Target, a DUF695 domain-containing protein from Comamonadaceae: MRSFLGTALLAISCAASAMPPVEMWSTATATRPSDGWVMVYRFADRLSSDFKKSSQPERVSIVWRYTGSKGLPVTPEREAMDALEDAVERFAPNKATLAVVSTGNNQRRWVYYTESASNFIEAVRSVQSRASHVSLEFETTADPGWTFHDSFVRSIRR

Starting design, a 92-residue minibinder: EYIGRIEFNLDGYDLVVEKSEDEDEGEEIITYYIELYDPDSGEELASDTVIFSDDEFEEGEDDPEDDEPELIEKYSKELIDEYERAKKRNKR

The two are predicted to dock like this:
């Protein structure tokens, strides 16, 4: 039987191979020098032109509250937050897109756009064991047009 | 409103920094737009937007312009460090 041709066709069907939806990440820092207030943002600045926002219409906000120094997390807790983010992206790389991360005022907030908020939250809770003792807060909103993200980026860009 | 633009190389990257000043509801707003470029390809790799917003009648002590060259270098270096960390991890 000539299965060699089928192998080549299956390899070519990698047209379904995922392109990352975020092409460029950028940061923003808002500072009020008089009292040392600061907020640090990291956000998806440019999305792939092939990415369809409506494929991920459910926005999930995850909040991790902490007691830090001048509103920012101390290094061990920042590292735990980063580890949680990495685990979430590894576990469900194509089912959710991280759009905005804000850090300051004793909390970090991740804003994800997802196919299903309930499935995504379940996935986050299942990987949370490595972040251990923190109680994460979740908020969900239907946002098929990504209007929160569009407004955020517009407020930062000149 | 646009105030100035500088271009320089730091740690092997090309940086473009633009400064804007504005006023909103009595607050002076100073914004630095920092862009990081690959010097070989010219491709934008990352950017940072640093916003200083405070009451407008400054006595000069917390004015970012008092130490502006040091401030620009600090944020440019932080942008490079963040980009390199993100690249090392393949994504953020």
């Amino acid at each position: 039987m000539r299965s060699f041709l089928g192998t080549a066709l299956l390899a070519i069907s990698c047209a379904a191979s995922a392109m990352p939806p975020v092409e460029m990440w950028s940061t923003a820092t808002a500072t009020r020098p008089s009292d040392g207030w600061v907020m640090v943002y990291r956000f998806a600045d440019r999305l792939s032109s092939d990415f369809k926002k409506s494929s991920q219409p459910e926005r999930v906000s995850i909040v991790w509250r902490y007691t830090g120094s001048k509103g920012l997390p101390v290094t061990p807790e920042r590292e735990a937050m980063d580890a949680l983010e990495d685990a979430v992206e590894r576990f469900a790389p194509n089912k959710a897109t991280l759009a905005v991360v804000s850090t300051g005022n004793n909390q970090r907030r991740w804003v994800y756009y997802t196919e299903s908020a309930s499935n995504f939250i379940e996935a986050v809770r299942s990987v949370q064991s490595r972040a251990s003792h923190v109680s994460l807060e979740f908020e969900t909103t239907a946002d098929p047009g990504w209007t929160f993200h569009d407004s955020f980026v517009r407020s930062i860009r000149r | 409103e646009y105030i100035g633009r500088i271009e320089f190389n730091l740690d092997g990257y090309d940086l473009v920094v633009e400064k804007s000043e504005d006023e909103d509801e009595g607050e002076e707003i100073i914004t630095y737009y920092i862009e990081l470029y690959d010097p070989d390809s010219g491709e934008e790799l990352a950017s940072d937007t640093v916003i200083f917003s405070d009451d407008e009648f400054e006595e000069g002590e917390d004015d970012p312009e008092d130490d502006e060259p040091e401030l620009i270098e600090k944020y440019s270096k932080e942008l490079i460090d963040e980009y390199e960390r993100a690249k090392k991890r393949n994504k953020r």

The site centers on an exposed strand of the target. The binder's fourth strand lies alongside it, with Ser47, Thr49, Ile51 and Ser53 making backbone hydrogen bonds to target Thr27, Thr29 and Thr31. To one side, binder Glu18, Tyr33 and Glu35 gather around target Arg158, while binder Arg89, on a helix, forms a salt bridge with target Asp86.

All structures and binding effects here are computed, not measured. Each mutant is built on the incumbent, the best design so far, and its mutations are dropped unless it takes over.

Problem: Binder Tyr33 rests against target Arg158. Can I order Y33L without worrying about a predicted loss of binding?

Solution: No, predicted binding drops sharply, and the model cannot place the binder reliably. An aromatic ring can lie flat against arginine's charged group, an interaction that leucine probably cannot replace.

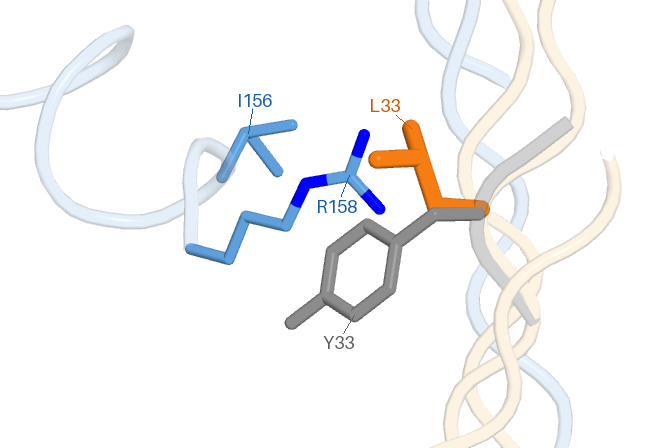
Y33L near target Ile156 and Arg158, with the old side chain gray, the new one orange and target residues blue. These views use one predicted model apiece and draw its polar contacts as dashes; the text goes by what most predictions agree on, which may be fewer bonds.

Problem: Binder Ser41 sits in a loop, with no lasting contact to the target. True or false: S41T is predicted to outperform the incumbent.

Solution: False, it is predicted to underperform, and its placement is uncertain. The contacts do not explain why.

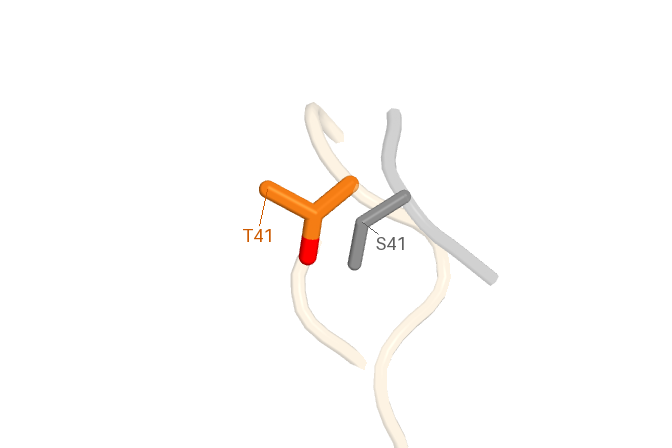
S41T, with no target residue near enough to draw.

Problem: Binder Tyr33 meets target Arg158, binder Ile51 pairs its backbone with target Thr29 and Thr31, and Glu82 on the binder's helix grazes target Arg42. Would you expect Y33K+I51M+E82D to loosen the binder's hold?

Solution: Yes, the predicted hold loosens greatly, with no dependable binding arrangement. Lysine beside arginine could be repulsive, but this mutant cannot separate the three effects.

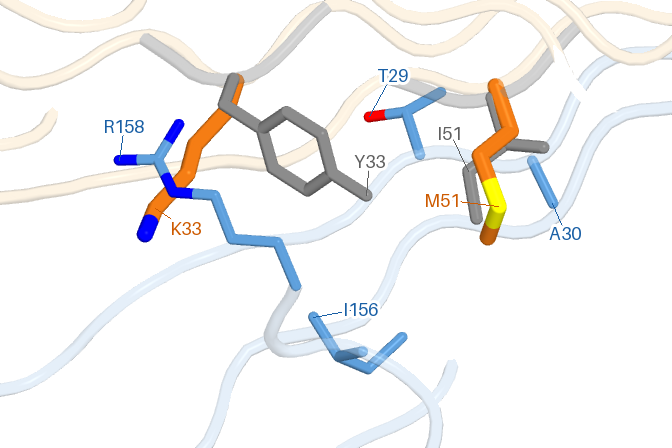
I51M and Y33K with target Thr29, Ala30, Ile156 and Arg158.

Problem: Binder Leu45, at the start of the fourth strand, only brushes target Met24 and Trp25. Would L45F be expected to bind less well than the incumbent?

Solution: Yes, far less well by prediction, and no clear docking emerges. Such light contacts explain little, though the bulkier ring might disturb the binder's own strand.

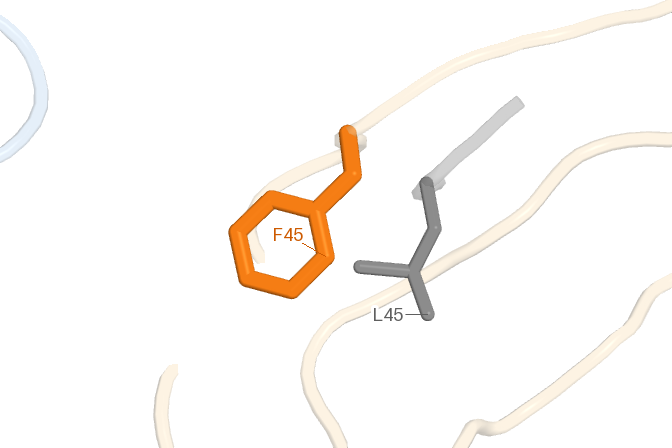
L45F, with no target residue in drawing range.

Problem: Binder Tyr33 lies against target Arg158. Can I order Y33K alone and expect to keep binding?

Solution: No, binding likely falls steeply, and the modelled complex is unreliable. This mutation therefore suffices for a large predicted loss without I51M or E82D. Since neutral leucine also fares badly, the missing ring may matter as much as the added charge.

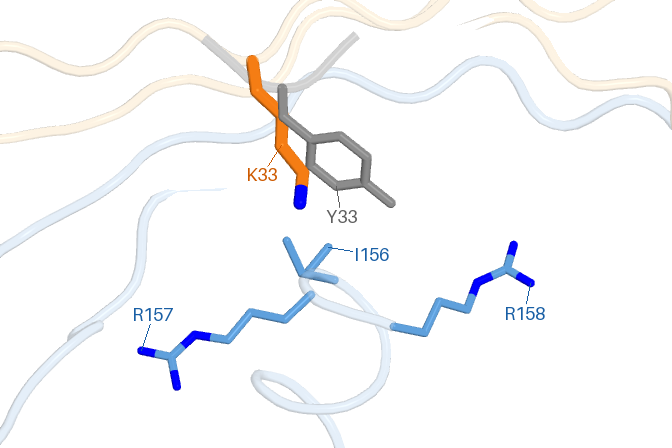
Y33K beside target Ile156, Arg157 and Arg158.

Problem: Binder Tyr33 contacts target Arg158, binder Ile51 pairs with target Thr29 and Thr31, and binder Phe52 leans on target Thr31 and Pro33. True or false: Y33M+I51N+F52M would beat the incumbent in predicted binding.

Solution: False, it is predicted to fall far behind, without a convincing position on the target. Losing the tyrosine ring again is a plausible cause, but either strand mutation could contribute.

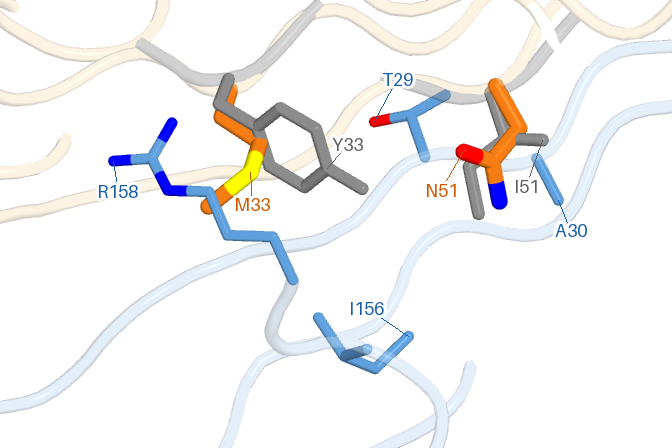
I51N and Y33M with target Thr29, Ala30, Ile156 and Arg158.

Problem: Binder Ser53 ends the strand pairing with a backbone hydrogen bond to target Thr31. Would you expect S53N to loosen the hold?

Solution: Yes, the computed hold is much looser, and the binder's placement becomes doubtful. Asparagine is larger and generally less suited to strands, so it may unsettle this end of the pairing.

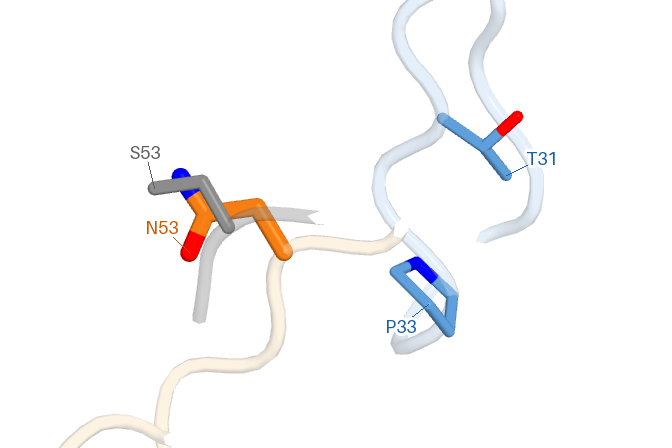
S53N near target Thr31 and Pro33.

Problem: Binder Ile51 hydrogen-bonds through its backbone to target Thr29 and Thr31. Is I51T predicted to bind less well than the incumbent?

Solution: Yes, much less well in the model, which finds no trustworthy complex. Threonine keeps isoleucine's branch next to the backbone but is smaller and polar, suggesting that hydrophobic bulk supports the pairing here.

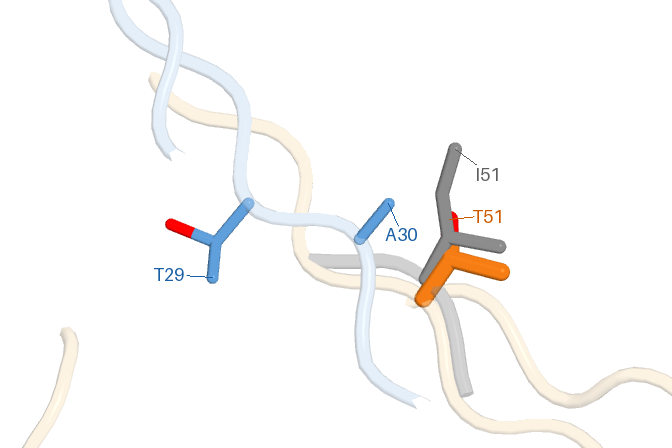
I51T next to target Thr29 and Ala30.

Problem: Binder Ser47 hydrogen-bonds to target Ser26 and Thr27 within the strand pairing. Can I order S47T without risking predicted binding?

Solution: Yes, binding should improve greatly, and this mutant becomes the incumbent. Thr47 keeps the bonds to target Ser26 and the backbone pairing with Thr27, and gains a hydrogen bond to target Asp45, although binder Thr49 loses contact with target Ala28. Threonine retains the hydroxyl while favoring a strand shape, which probably positions it well for these polar partners.

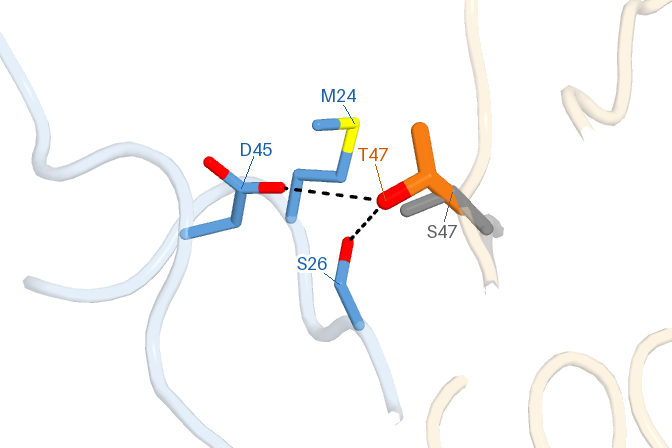
S47T among target Met24, Ser26 and Asp45.

Problem: Binder Ala46 makes only glancing contact with target Met24, Trp25 and Ser26. True or false: A46S is predicted to outperform the incumbent.

Solution: True, it is predicted to bind better, and it takes over, carrying S47T with it. Ser46 hydrogen-bonds to the backbone of target Trp25. The added hydroxyl seems to extend the ties between the strands with little extra bulk.

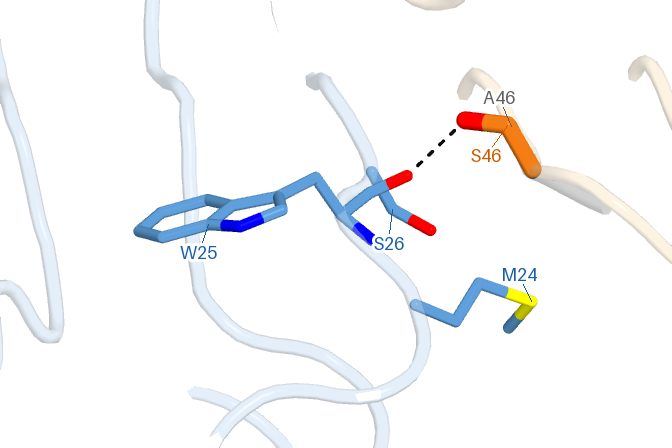
A46S alongside target Met24, Trp25 and Ser26.

Problem: In the incumbent, binder Phe52 rests on target Thr31. Would you expect F52T to loosen the hold?

Solution: Yes, the predicted hold loosens. Thr52 touches target Pro33 instead, while binder Asp54 and Phe57 lose that proline, and Asp54 loses its bond to the backbone of target Ser34. Binder Arg89 gains salt bridges to target Glu85 and Asp86, apparently too little to compensate. The large ring may brace this end of the interface.

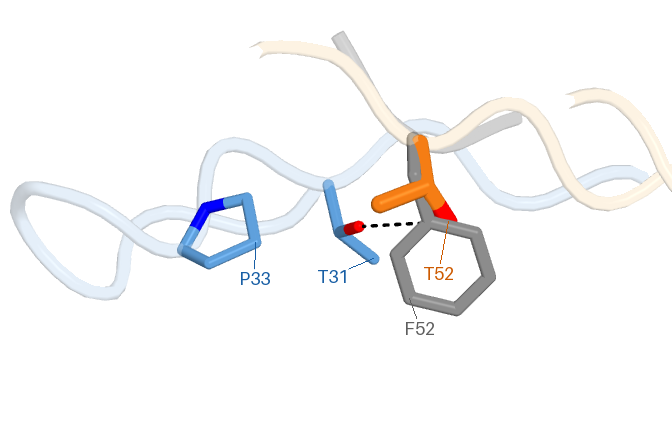
F52T with target Thr31 and Pro33.

Problem: Binder Thr47 hydrogen-bonds to target Ser26 and Asp45 and pairs with Thr27. Would T47V be expected to bind less well than the incumbent?

Solution: Yes, predicted binding is far weaker. The binder sits differently, with Val47 still paired to target Thr27 but now against Ile156 and Arg157, and the bonds to Ser26 and Asp45 are gone. Valine has threonine's shape without its hydroxyl, so branching alone appears insufficient.

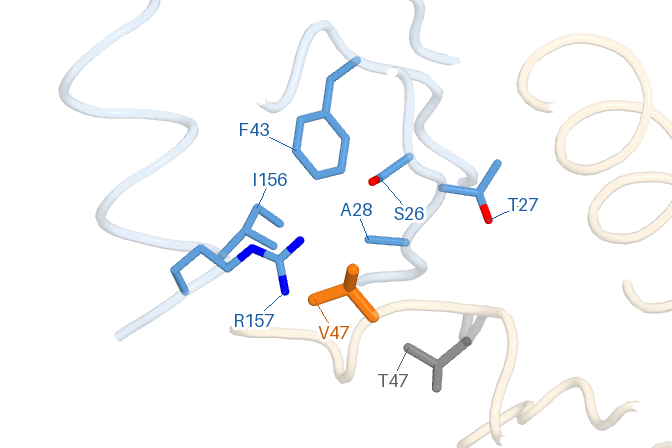
T47V with target Ser26, Thr27, Ala28, Phe43, Ile156 and Arg157.

Problem: Binder Ile51 still pairs with target Thr29 and Thr31. Can I order I51L with no fear for predicted binding?

Solution: Yes, binding should hold about steady, though a tie leaves the incumbent in place. Leu51 keeps the pairing and touches target Ala30, while binder Glu35 loses its salt bridge to target Arg158. Together with I51T, this suggests that hydrophobic size matters more here than where the side chain branches.

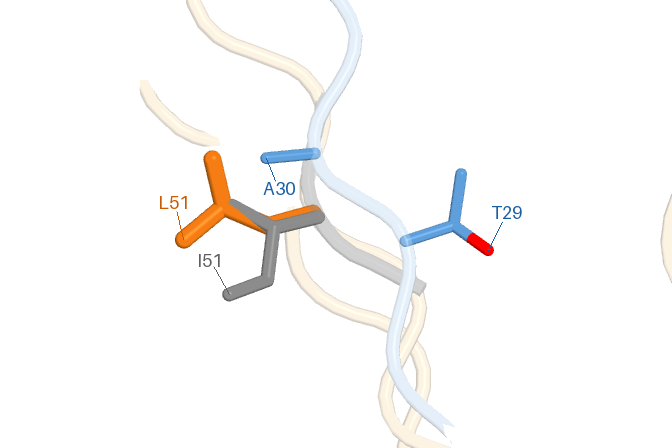
I51L beside target Thr29 and Ala30.

Problem: Binder Thr49 pairs with target Thr27 and Thr29 and sits against Ile156. True or false: T49N would top the incumbent in predicted binding.

Solution: False, it is expected to underperform. The binder shifts, and Asn49 loses the backbone pairing, merely skimming target Thr29, Ser155 and Ile156. Asparagine's weaker preference for strands may be costly in the middle of the pairing.

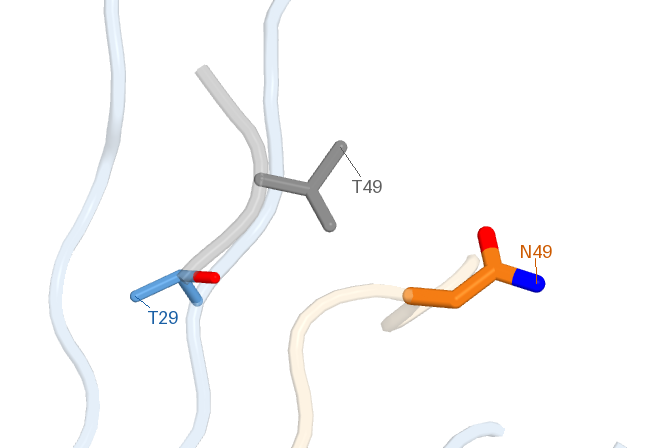
T49N near target Thr29.

Problem: Binder Leu45 still lightly touches target Met24 and Trp25. With Ser46 and Thr47 now beside it, would you expect L45F to loosen the hold?

Solution: Yes, the modelled hold loosens markedly. The binder docks differently, and Phe45 finds no consistent target partner. A large loss is predicted in both backgrounds, perhaps through an effect on the binder's own packing.

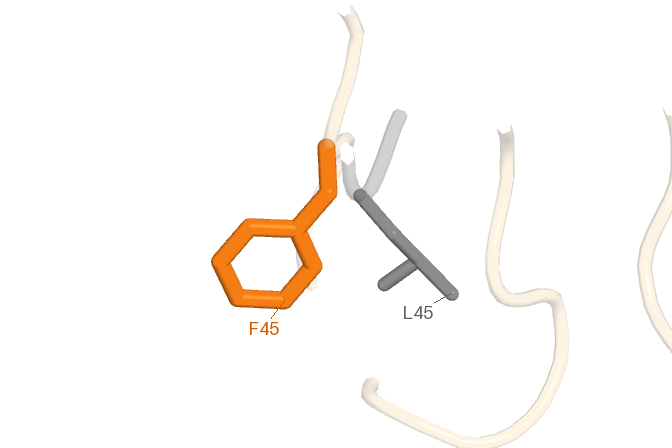
L45F, with no target residue close enough to show.

Problem: Binder Leu45 grazes target Met24 and Trp25, binder Asp48 hydrogen-bonds to target Thr27, and binder Glu82 touches Thr27 and forms a salt bridge with target Arg42. Is L45I+D48E+E82I predicted to bind less well than the incumbent?

Solution: Yes, it is predicted to bind far less well. In a changed arrangement, Ile45 has no regular contact, Glu48 bonds to target Thr29 instead, and Ile82 lies against target Thr27, Val40 and Arg42. Isoleucine cannot make the salt bridge, but no one mutation can be blamed.

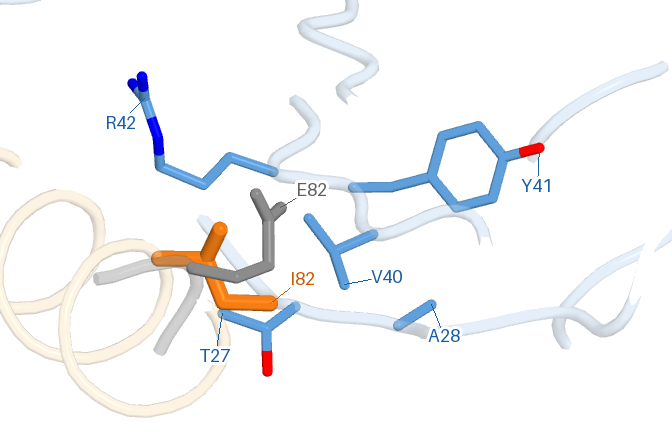
E82I with target Thr27, Ala28, Val40, Tyr41 and Arg42.

Problem: Binder Asp62, in a loop, touches target Pro33. On the binder's helix, Ala86 meets target Trp25, and Asn90 brushes target Val22 and Trp25. Can I order D62G+A86Y+N90Y and expect to keep binding?

Solution: Yes, binding should improve, and all three mutations enter the incumbent. Gly62 hardly reaches target Pro33, but Tyr86 covers target Val22 and Trp25, and Tyr90 rests on target Pro20 and hydrogen-bonds to target Glu89. Binder Asp48 gains a bond to the backbone of target Ala28, binder Glu82 one to target Trp25, and binder Tyr75 now meets target Thr29. The rings plausibly seat the helix on a hydrophobic patch, though no mutation is tested alone.

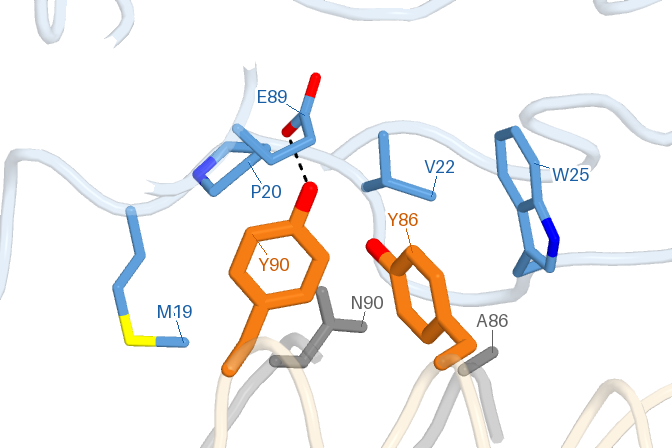
N90Y and A86Y with target Met19, Pro20, Val22, Trp25 and Glu89.

Problem: Binder Thr49 remains paired with target Thr27 and Thr29, touching Ile156. True or false: T49I is predicted to outperform the incumbent.

Solution: False, it is predicted to underperform by a wide margin. Ile49 keeps the pairing and contacts target Ala28, Ile156 and Arg157. However, binder Glu18 and Tyr33 lose target Arg158, and binder Thr47 trades a hydrogen bond to target Ser26 for one to Arg157. The extra bulk may displace the target's tail, so more local contact comes at a cost nearby.

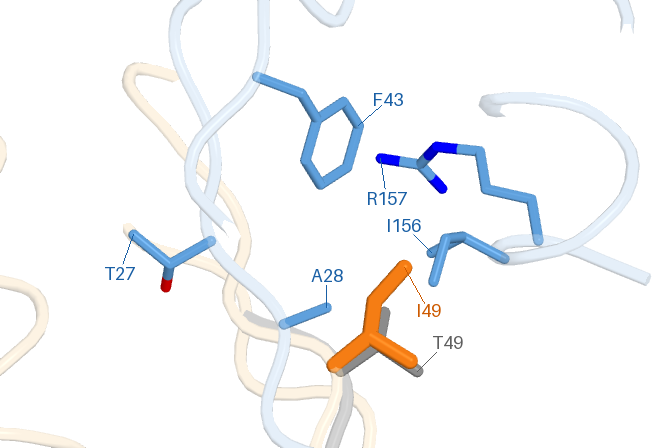
T49I among target Thr27, Ala28, Phe43, Ile156 and Arg157.

The best design carries A46S+S47T+D62G+A86Y+N90Y. It has a confidently modelled interface and is predicted to bind far better than the start.

Final design: EYIGRIEFNLDGYDLVVEKSEDEDEGEEIITYYIELYDPDSGEELSTDTVIFSDDEFEEGEGDPEDDEPELIEKYSKELIDEYERYKKRYKR

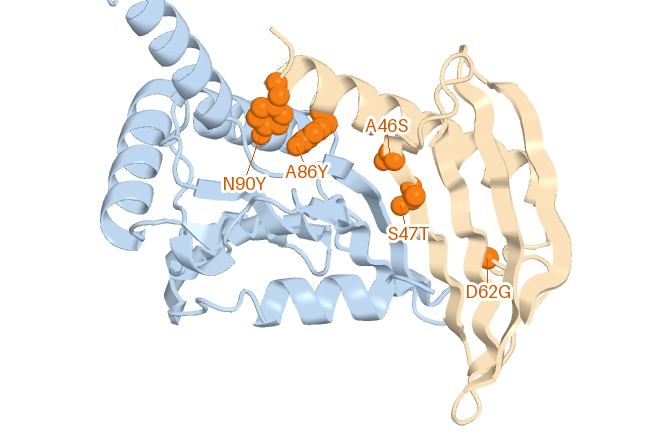
The final complex, with the target pale blue, the binder pale orange and the side chains that differ from the start as orange spheres.

The predictions favor a binder strand paired with target Thr27, Thr29 and Thr31, with hydroxyls at one end: binder Ser46 for the backbone of target Trp25, and binder Thr47 for target Ser26 and Asp45. Further along the binder, they favor compact threonine at 49, isoleucine or leucine at 51, phenylalanine at 52 and serine at 53. Target Arg158 is best met by binder Tyr33, accompanied by the acidic Glu18 and Glu35. On the binder's helix, the favored design keeps Glu82 opposite target Arg42 and sets Tyr86 and Tyr90 against target Pro20, Val22 and Trp25, although those tyrosines are tested only together and with Gly62.

On the binder, the predictions argue against losing the ring at 33 or 52, the hydroxyl at 47 or the hydrophobic bulk at 51, and against asparagine at 49 or 53 and isoleucine at 49. They also disfavor threonine at 41 and phenylalanine at 45, so even positions with little or no target contact deserve care.